The site on this bacterial Rieske domain-containing protein posed a mixed chemical problem. Exposed carboxylates, which are costly to strip of water, lay beside methionines and aromatic rings that offered surfaces for packing. The binder facing them was an antibody Fv. All structures and effects described here were computed, and no binding measurements contributed.

Target sequence: MSDVERKIKKIKVAHVEDVQENQAIGIEVEGISFLIVKKDGKIYVFEDRCSHQEMPISENYDLEGGKLICMWHGAEFELETGKNLSMPAPAPIKKFETEINNGEIFVIIE

Starting design: VH: EVQLVESGGGLVQPGGSLRLSCAASGFTSSIPFMSWVRQAPGKGLEWVATILLSSGRTYYLDSVKGRFTISRDSSKNTLYLQMNSLRAEDTAVYYCAPVYLGAFDYWGQGTLVTVSS VL: DIQMTQSPSSLSASVGDRVTITCKASQNIYKVLAWYQQKPGKAPKTLIYLASTLQTGVPSRFSGSGSGTDFTLTISSLQPEDFATYFCLQAHRRTFTFGQGTKVEIK

The predicted pose of the binder on its target:
Amino acid sequence: MSDVERKIKKIKVAHVEDVQENQAIGIEVEGISFLIVKKDGKIYVFEDRCSHQEMPISENYDLEGGKLICMWHGAEFELETGKNLSMPAPAPIKKFETEINNGEIFVIIE
Amino acid sequence: EVQLVESGGGLVQPGGSLRLSCAASGFTSSIPFMSWVRQAPGKGLEWVATILLSSGRTYYLDSVKGRFTISRDSSKNTLYLQMNSLRAEDTAVYYCAPVYLGAFDYWGQGTLVTVSS
Amino acid sequence: DIQMTQSPSSLSASVGDRVTITCKASQNIYKVLAWYQQKPGKAPKTLIYLASTLQTGVPSRFSGSGSGTDFTLTISSLQPEDFATYFCLQAHRRTFTFGQGTKVEIK
């Protein structure tokens, strides 16, 4: 399917080498705050905003056991999906679909 | 009013064990994290351990990993630090403190641990 | 892994002086930095959290600034009760690192 038919926009957010293994970074691109995570060689991209009190996760987090942990208040999210796993998070964090082309990370915005 | 009372300190020989307690009261909202922080006599402050109260996830200073265990009894609102294989460099006043927004909000009076032969 | 370098280690000042204390982090800690005051024989007292937010009940002569790696605590007009040791604390991610402290002494 063409990009026009899907009404999609692709945004380059980083290069895979900008993010180290077991690390997350925050980056703002086109007015959107992205959280980029590399864990076990996989790239995950979320909105950089904890669902509890909207604190930027990139500034205070842990990664363990397939979980992303917001260390502001201890909200836990499933890394694969962004699904909230513990209080105090009332909702999932937004996860973006990604494409990696020649080491460059693109997020798909609809 | 928030109150934190540490206890269980004392004199112990190298290789010995102690269990510290922290009785917490007066909190009107949930506390996400509780920590132990220590200060050797005449020295600066050093973080020791933290527990995330909702999940029980724990974090430790590298030099105490495998020797110290942070835990809590939610039914008694009490935080513990089990200290095993104590060394002279563990001599310090130990404080318990909740963590909020990356800071230790309240501090107890501390309990002194002296490791000496 | 994050080191905090606090300077100076000590300073002498008079009542009314403007005092500045700095902390430098070995890596980006965003604004996840707090400042503490400690008097002899007492537990530390929180002055500032999130680099610049004043704790309730702390006099407005205290202020904090900075982000990333470079942070400053300022006392705009030193008072007699401000002679103490001051510590910064980083809490980025799962660990906490204090600066070594700055002792503020009467001149």
């Amino acid at each position: 399917m063409s990009d026009v038919e899907r009404k999609i926009k692709k945004i380059k957010v980083a290069h895979v080498e900008d993010v180290q293994e077991n690390q997350a970074i925050g980056i703002e691109v086109e007015g959107i705050s992205f959280l980029i995570v590399k864990k076990d060689g996989k790239i995950y991209v979320f909105e950089d905003r904890c669902s509890h009190q909207e604190m930027p996760i990139s500034e205070n987090y842990d990664l363990e056991g397939g979980k992303l942990i917001c260390m502001w208040h201890g909200a836990e999210f499933e890394l694969e999906t962004g699904k909230n796993l513990s209080m105090p998070a009332p909702a999932p964090i937004k996860k973006f679909e990604t494409e990696i082309n020649n080491g460059e990370i693109f997020v798909i915005i609809e | 009013e928030v109150q934190l009372v540490e206890s269980g300190g004392g004199l112990v020989q190298p290789g010995g064990s102690l269990r510290l307690s922290c009785a917490a009261s007066g909190f009107t909202s949930s506390i996400p994290f509780m920590s132990w922080v220590r200060q050797a006599p005449g020295k600066g402050l050093e973080w020791v351990a933290t527990i995330l109260l909702s999940s029980g996830r724990t974090y430790y200073l590298d030099s105490v990993k495998g020797r110290f265990t942070i835990s809590r009894d939610s039914s008694k609102n009490t935080l513990y630090l089990q200290m095993n294989s104590l060394r002279a460099e563990d001599t310090a006043v130990y404080y318990c403190a909740p963590v909020y927004l990356g800071a230790f909000d309240y501090w107890g009076q501390g309990t002194l641990v002296t490791v000496s032969s | 892994d994050i080191q905090m370098t606090q300077s100076p280690s000590s300073l002498s000042a008079s009542v009314g002086d403007r005092v500045t204390i700095t902390c430098k982090a070995s890596q980006n800690i965003y604004k996840v930095l707090a400042w503490y005051q400690q008097k002899p024989g007492k537990a530390p007292k929180t002055l500032i959290y999130l680099a610049s937010t004043l704790q309730t009940g702390v006099p407005s002569r205290f202020s904090g600034s900075g982000s990333g790696t470079d942070f400053t605590l300022t006392i705009s007009s030193l008072q007699p009760e401000d002679f103490a040791t001051y510590f910064c604390l980083q809490a980025h991610r799962r660990t906490f690192t204090f600066g070594q402290g700055t002792k503020v002494e009467i001149k």

Numbering runs sequentially along each chain, without an antibody numbering scheme. Binder residues are marked heavy or light, and unmarked residues belong to the target. Each step was applied to the working design, the best one so far.

The first step combined heavy Y100N, light R93T and light R94N. Heavy Tyr100 had rested on His73, light Arg93 had hydrogen-bonded to Asn22, Asn60 and Tyr61, and light Arg94 had formed a salt bridge with Asp62. Were these swaps adopted, the target was predicted to be held about equally tightly, so the working design stayed. Heavy Asn100 only grazed His73, light Thr93 kept just the packing on Tyr61, and light Asn94 hydrogen-bonded to Asp62. That bond, and a new one from light Tyr30 to the Gly26 backbone, may have offset the losses.

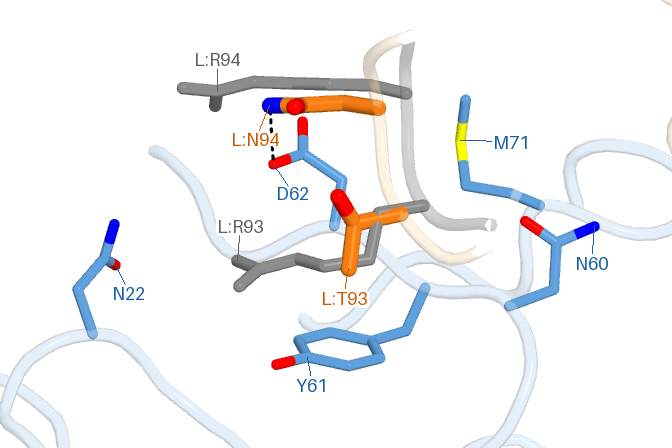
Light R93T and R94N near Asn22, Asn60, Tyr61 and Asp62, with old side chains gray, new ones orange and target residues blue. Throughout, dashed lines are the polar contacts of just the one model drawn; the description keeps to bonds found in a majority of the models.

Heavy L101W came next, with light R93M. Heavy Leu101 had only brushed Met55, Trp72 and His73, while light Arg93 lay against Tyr61. Per the model, the pair probably left recognition intact, and it was not kept. Heavy Trp101 packed on Gln53, Met55 and His73. Light Met93 retained the Tyr61 packing and a backbone bond to Asn60, suggesting that these contacts needed no positive charge.

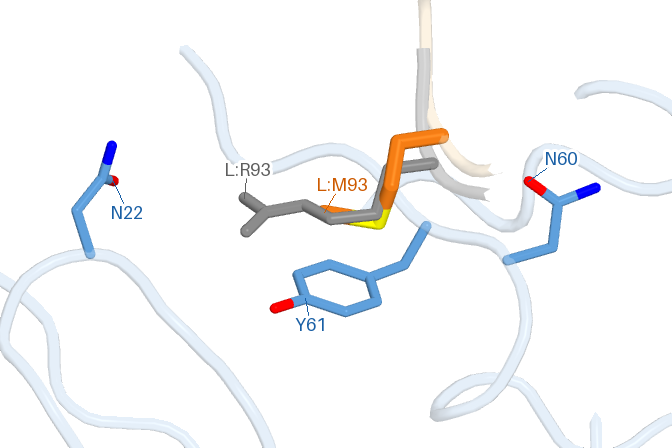
Light R93M near Asn22, Asn60 and Tyr61.

Step three made light V32A and light A91G. The valine had pressed on Glu59 and Trp72, and the alanine had scarcely reached Asn60. This form was predicted to grip the target more tightly and became the working design. Light Ala32 kept Trp72 but released Glu59, and the backbone of light Gly91 bonded to Asn60. Heavy Leu101 gained a backbone-to-backbone hydrogen bond with Trp72 and packed on His73, heavy Leu52 reached Glu76, and light Arg93 lost Asn22. Trimming the side chains perhaps let the loops settle closer, though neither swap was tested alone.

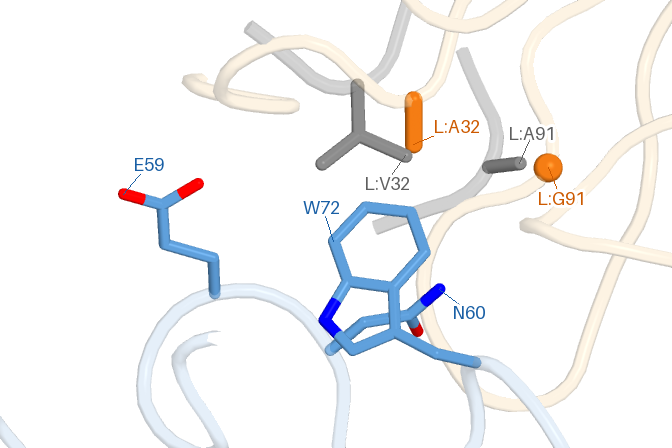
Light V32A and A91G near Glu59, Asn60 and Trp72.

Heavy S55K and light A32M then replaced a serine hydrogen-bonded to Glu76 and the alanine against Trp72. The variant was expected to bind less avidly than the working design and was dropped. Heavy Lys55 lay along Glu76 and Ser86 without forming a salt bridge. Light Met32 touched Asn60 and Trp72, but heavy Leu101 lost its bond to Trp72 and its packing on His73. The added bulk may have undone the close approach.

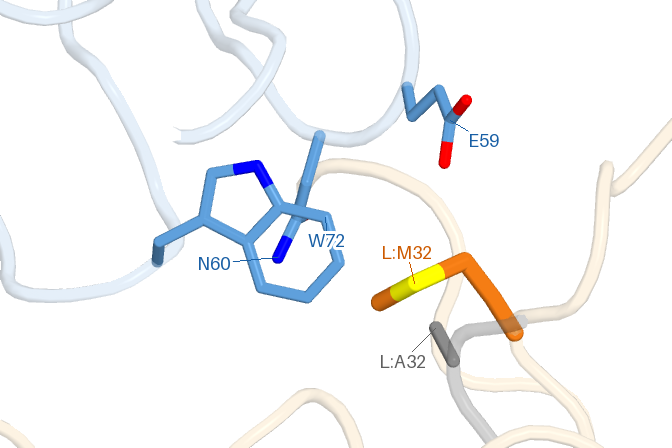
Light A32M near Glu59, Asn60 and Trp72.

Step five joined heavy L52W, heavy Y100F and light G91Y. The leucine had covered Gly74 and Glu76, the tyrosine now only skimmed Trp72 and His73, and the glycine had bonded to Asn60. With these swaps the target was predicted to be held more weakly, and they were discarded. Heavy Trp52 spread over Met71, His73 and Gly74, while heavy Phe33 lost Met71 and Gly74. Heavy Phe100 remained marginal. Light Tyr91 packed on Trp72, but the Asn60 bond disappeared, as did the bond from heavy Leu101 to Trp72. The large rings seemed to displace existing contacts.

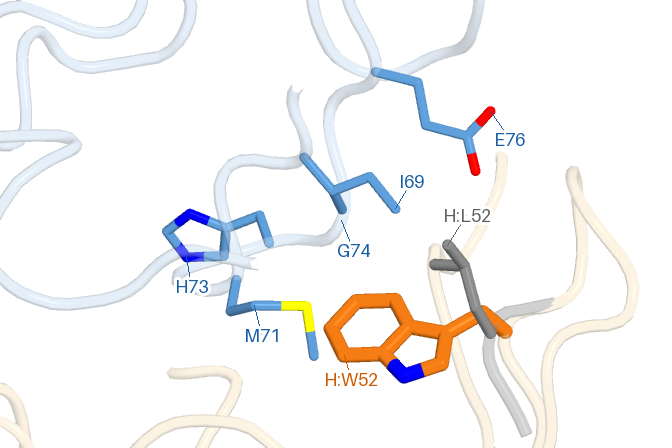
Heavy L52W near Ile69, Met71, His73, Gly74 and Glu76.

Light Y30H and light L50I altered a tyrosine against Glu59 and a leucine against Met55 and Trp72. Per the model, recognition was probably unchanged, and the working design stood. Light His30 still packed on Glu59, whereas light Ile50 barely reached Met55. These positions apparently had some latitude.

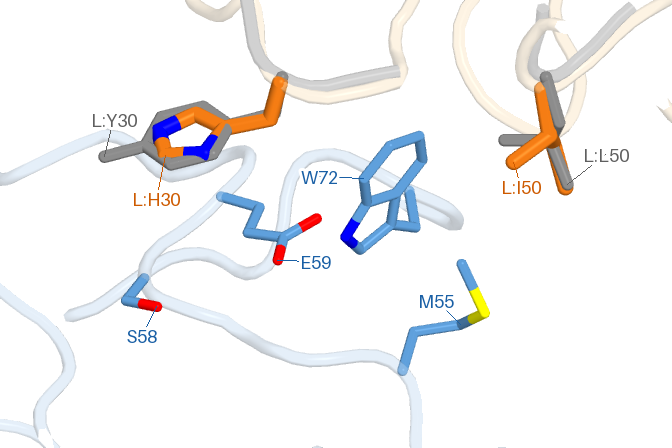
Light Y30H and L50I near Met55, Ser58, Glu59 and Trp72.

Step seven introduced heavy F33I, Y59V and L101M. The phenylalanine had packed on Met71 and Gly74, the tyrosine had covered Met71 and hydrogen-bonded to Asp62, and the leucine had lain on Trp72 and His73. This form had a weaker predicted grip and was set aside. Heavy Met101 kept the backbone bond and added Gln53 and Met55, but heavy Ile33 shifted from Met71 to His73, and heavy Val59 made no lasting contact. Removing both rings from Met71, along with the hydroxyl serving Asp62, plausibly outweighed the gains.

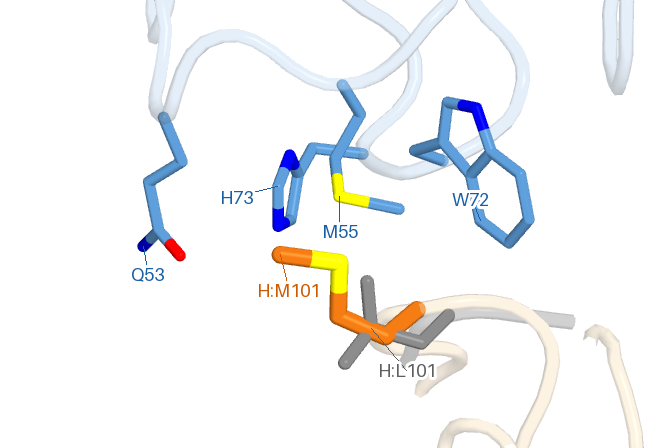
Heavy L101M near Gln53, Met55, Trp72 and His73.

Heavy S54T, heavy S55R and light Y30K followed. Heavy Ser54 had lightly touched Gly74, Ser86 and Met87, heavy Ser55 had bonded to Glu76, and light Tyr30 had rested on Glu59. The variant was expected to bind far less avidly than the working design and was rejected. It could not be placed on the target with confidence, so contacts could not explain the result. Adding positive charge at positions facing acids was evidently not enough.

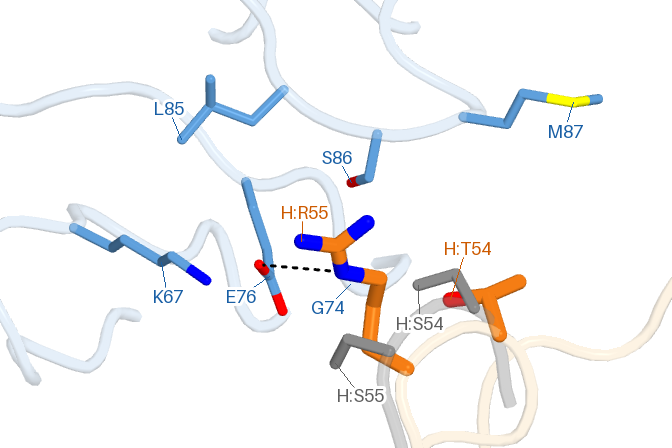
Heavy S55R and S54T with Lys67, Gly74, Glu76, Leu85, Ser86 and Met87.

Step nine combined heavy D105I, light H92K and light F96R. Only the histidine had made steady contact, a hydrogen bond to the Glu59 backbone. With these swaps the target was predicted to be held more tightly, and this became the working design. Light Lys92 packed on Glu59 and formed a salt bridge with it. Heavy Tyr100 regained His73, while heavy Arg57 left Ile69 and light Gly91 lost its Asn60 bond. The salt bridge was the most visible explanation. However, heavy Ile105 and light Arg96, though still without steady contacts, also made the binder more positive toward an acidic site, so the credit could not be divided.

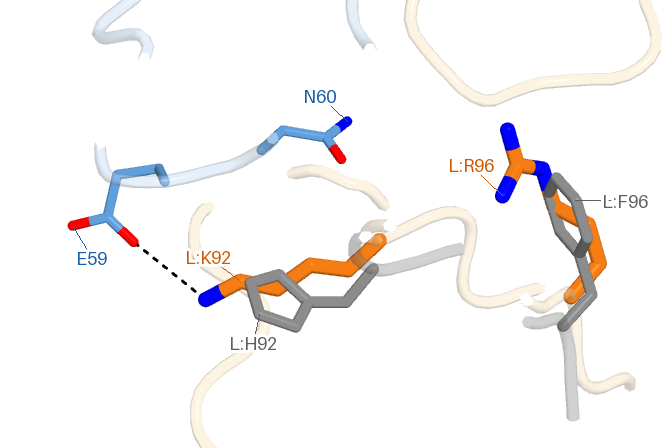
Light H92K and F96R with Glu59 and Asn60.

Heavy S55I, Y59H and Y100H then changed the residues bonded to Glu76 and Asp62 and the ring on His73. Per the model, they probably impaired recognition, and they were not retained. Heavy Ile55 touched Glu76 but offered it no hydrogen bond, and both histidines fell nearly out of contact. Leaving two carboxylates with fewer partners was a likely cost.

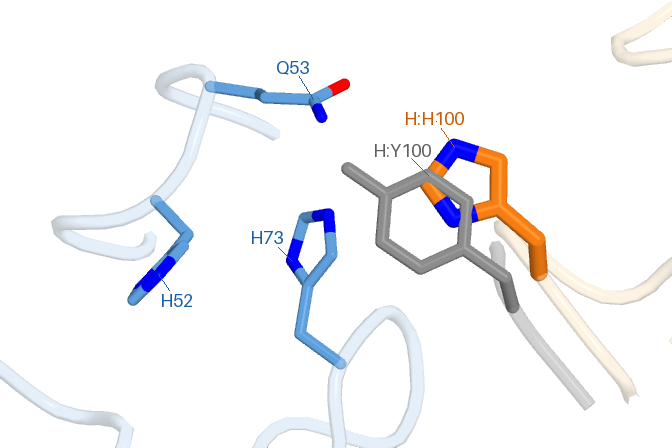
Heavy Y100H near His52, Gln53 and His73.

Step eleven paired heavy S54Q with light R94Y. The serine by now hydrogen-bonded to Glu76, and the arginine still bridged to Asp62. This form was predicted to grip less tightly and was dropped. Heavy Gln54 lay on Ser86 instead, and light Tyr94 merely brushed Met71. Both could donate hydrogen bonds, but apparently neither had the geometry to reach its acid.

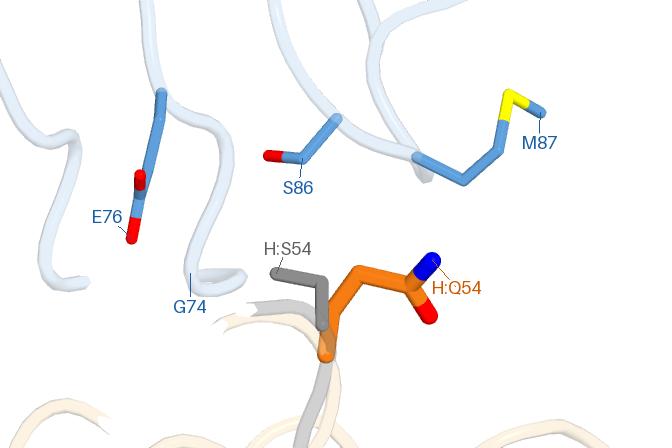
Heavy S54Q near Gly74, Glu76, Ser86 and Met87.

Heavy F33H and light R94N next replaced the ring on Met71 and Gly74 and the partner of Asp62. The variant was expected to bind far less avidly, leaving the working design in place. Both new residues made only glancing contacts, and heavy Leu101 lost its hold on Trp72. Light R94N had been tolerated in the first step, which cast suspicion on the smaller, more polar ring. Yet the asparagine had bonded to Asp62 in that background and did not here, so either swap could have contributed.

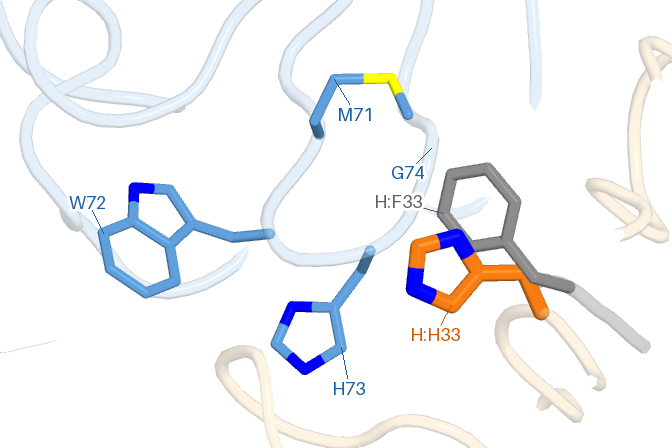
Heavy F33H near Met71, Trp72, His73 and Gly74.

Step thirteen changed the same phenylalanine and arginine through heavy F33W and light R94G. Were these adopted, the target was predicted to be held far more weakly, and they too were discarded. Heavy Trp33 covered Met71, His73 and Gly74, but light Gly94 offered Asp62 nothing, and heavy Leu101 stopped packing on Trp72. The missing salt bridge, crowding by the larger ring, or both may have been responsible.

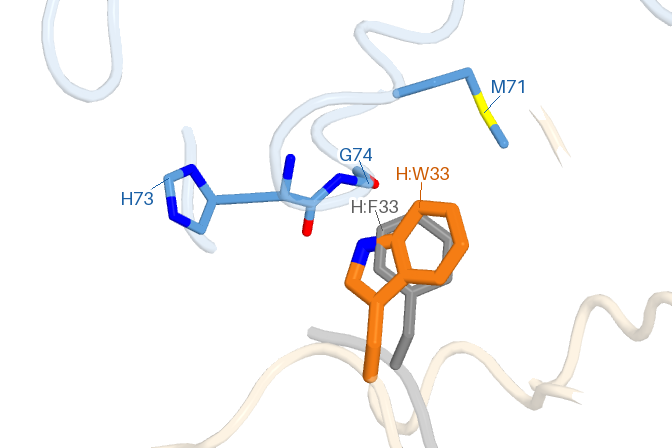
Heavy F33W near Met71, His73 and Gly74.

Heavy R57E and heavy L101I altered an arginine that now bridged Asp62 and Glu64 and the leucine on Trp72 and His73. Per the model, the pair probably impaired recognition, and it was not carried forward. Heavy Ile101 preserved the leucine's contacts, whereas heavy Glu57 put negative charge beside Glu64. The charge reversal was thus the likelier cause, even though light Arg94 picked up a bridge to Glu64.

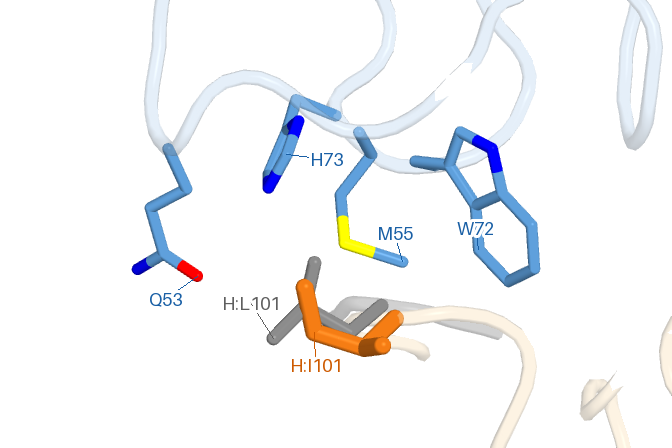
Heavy L101I near Gln53, Met55, Trp72 and His73.

Step fifteen made heavy Y59M, heavy L101N and light G91L. The tyrosine had engaged Asp62 and Met71, the leucine Trp72 and His73, while the glycine barely met Asn60. This form had a far weaker predicted grip and was rejected. Heavy Met59 kept only Met71, and heavy Asn101 bonded to His73 but abandoned Trp72. The backbone of light Leu91 bonded to Asn60. The new hydrogen bonds apparently could not repay the losses at Asp62 and Trp72.

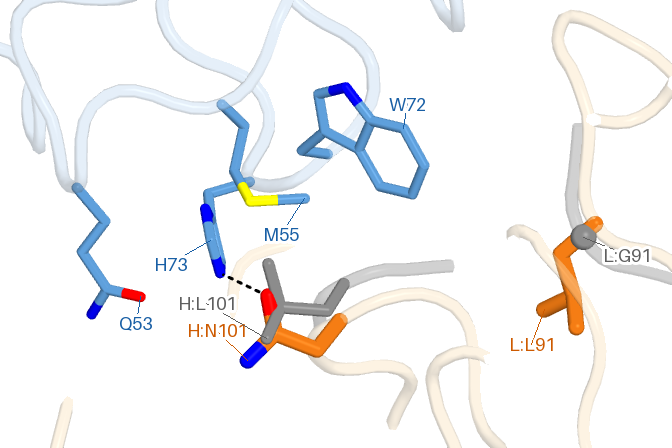
Heavy L101N and light G91L with Gln53, Met55, Trp72 and His73.

Heavy S54K and heavy Y59N removed the hydroxyls bonded to Glu76 and Asp62. The variant was expected to bind less avidly than the working design, which stayed. Heavy Lys54 packed on Ser86 without pairing with Glu76, and heavy Asn59 made no steady contact. The lysine was probably too long for its task and the asparagine too short.

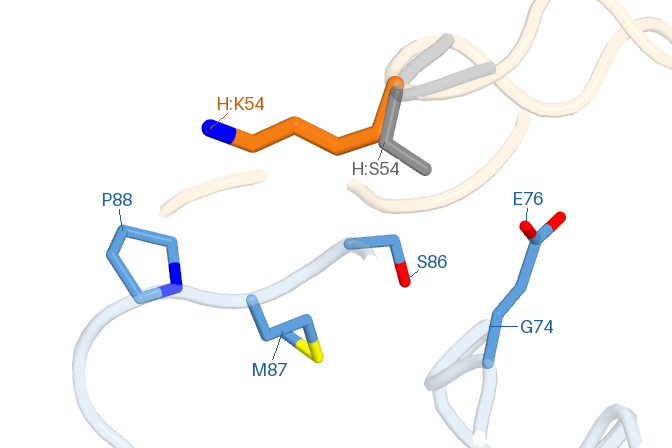
Heavy S54K near Gly74, Glu76, Ser86, Met87 and Pro88.

Heavy P32Y and light R94L replaced a proline against His73 and the arginine bridging to Asp62. With them the target was predicted to be held far more weakly, and they were dropped. Heavy Tyr32 lay on Met87 and Pro88 instead, while light Leu94 put a nonpolar side chain against Asp62. Covering that charge without a partner was likely costly, and losing the proline may also have changed the loop's shape.

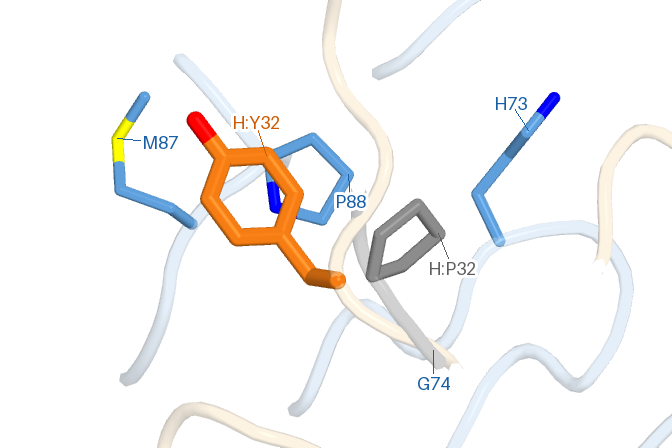
Heavy P32Y near His73, Gly74, Met87 and Pro88.

The best design was therefore that of step nine, carrying heavy D105I and light V32A, A91G, H92K and F96R. It was predicted to bind far better than the start, although its modelled interface was only moderately certain.

Final design: VH: EVQLVESGGGLVQPGGSLRLSCAASGFTSSIPFMSWVRQAPGKGLEWVATILLSSGRTYYLDSVKGRFTISRDSSKNTLYLQMNSLRAEDTAVYYCAPVYLGAFIYWGQGTLVTVSS VL: DIQMTQSPSSLSASVGDRVTITCKASQNIYKALAWYQQKPGKAPKTLIYLASTLQTGVPSRFSGSGSGTDFTLTISSLQPEDFATYFCLQGKRRTRTFGQGTKVEIK

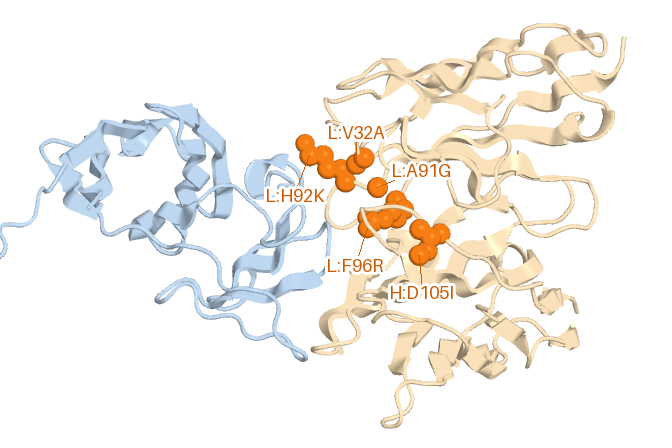
The whole final complex, with the target pale blue, the binder pale orange and side chains that differ from the start as orange spheres.

For this target, the predictions favored giving each acid a partner of suitable reach: light Lys92 for Glu59, light Arg94 and heavy Tyr59 for Asp62, heavy Arg57 for Asp62 and Glu64, and the short hydroxyl side chains of heavy Ser54 and Ser55 for Glu76. Across the stretch from Met71 to Gly74, they favored snug nonpolar packing by heavy Pro32, Phe33, Leu52 and Leu101, with the last also bonding backbone to backbone with Trp72. Small residues suited light positions 32 and 91, while light 30, 50 and 93 appeared more permissive.

Because the swaps came in groups, these preferences remained inferences. The predictions argued against negative charge beside Glu64, loss of the polar partners of Asp62, long side chains in place of the two serines, and added bulk that won contacts of its own while loosening the hold on Trp72.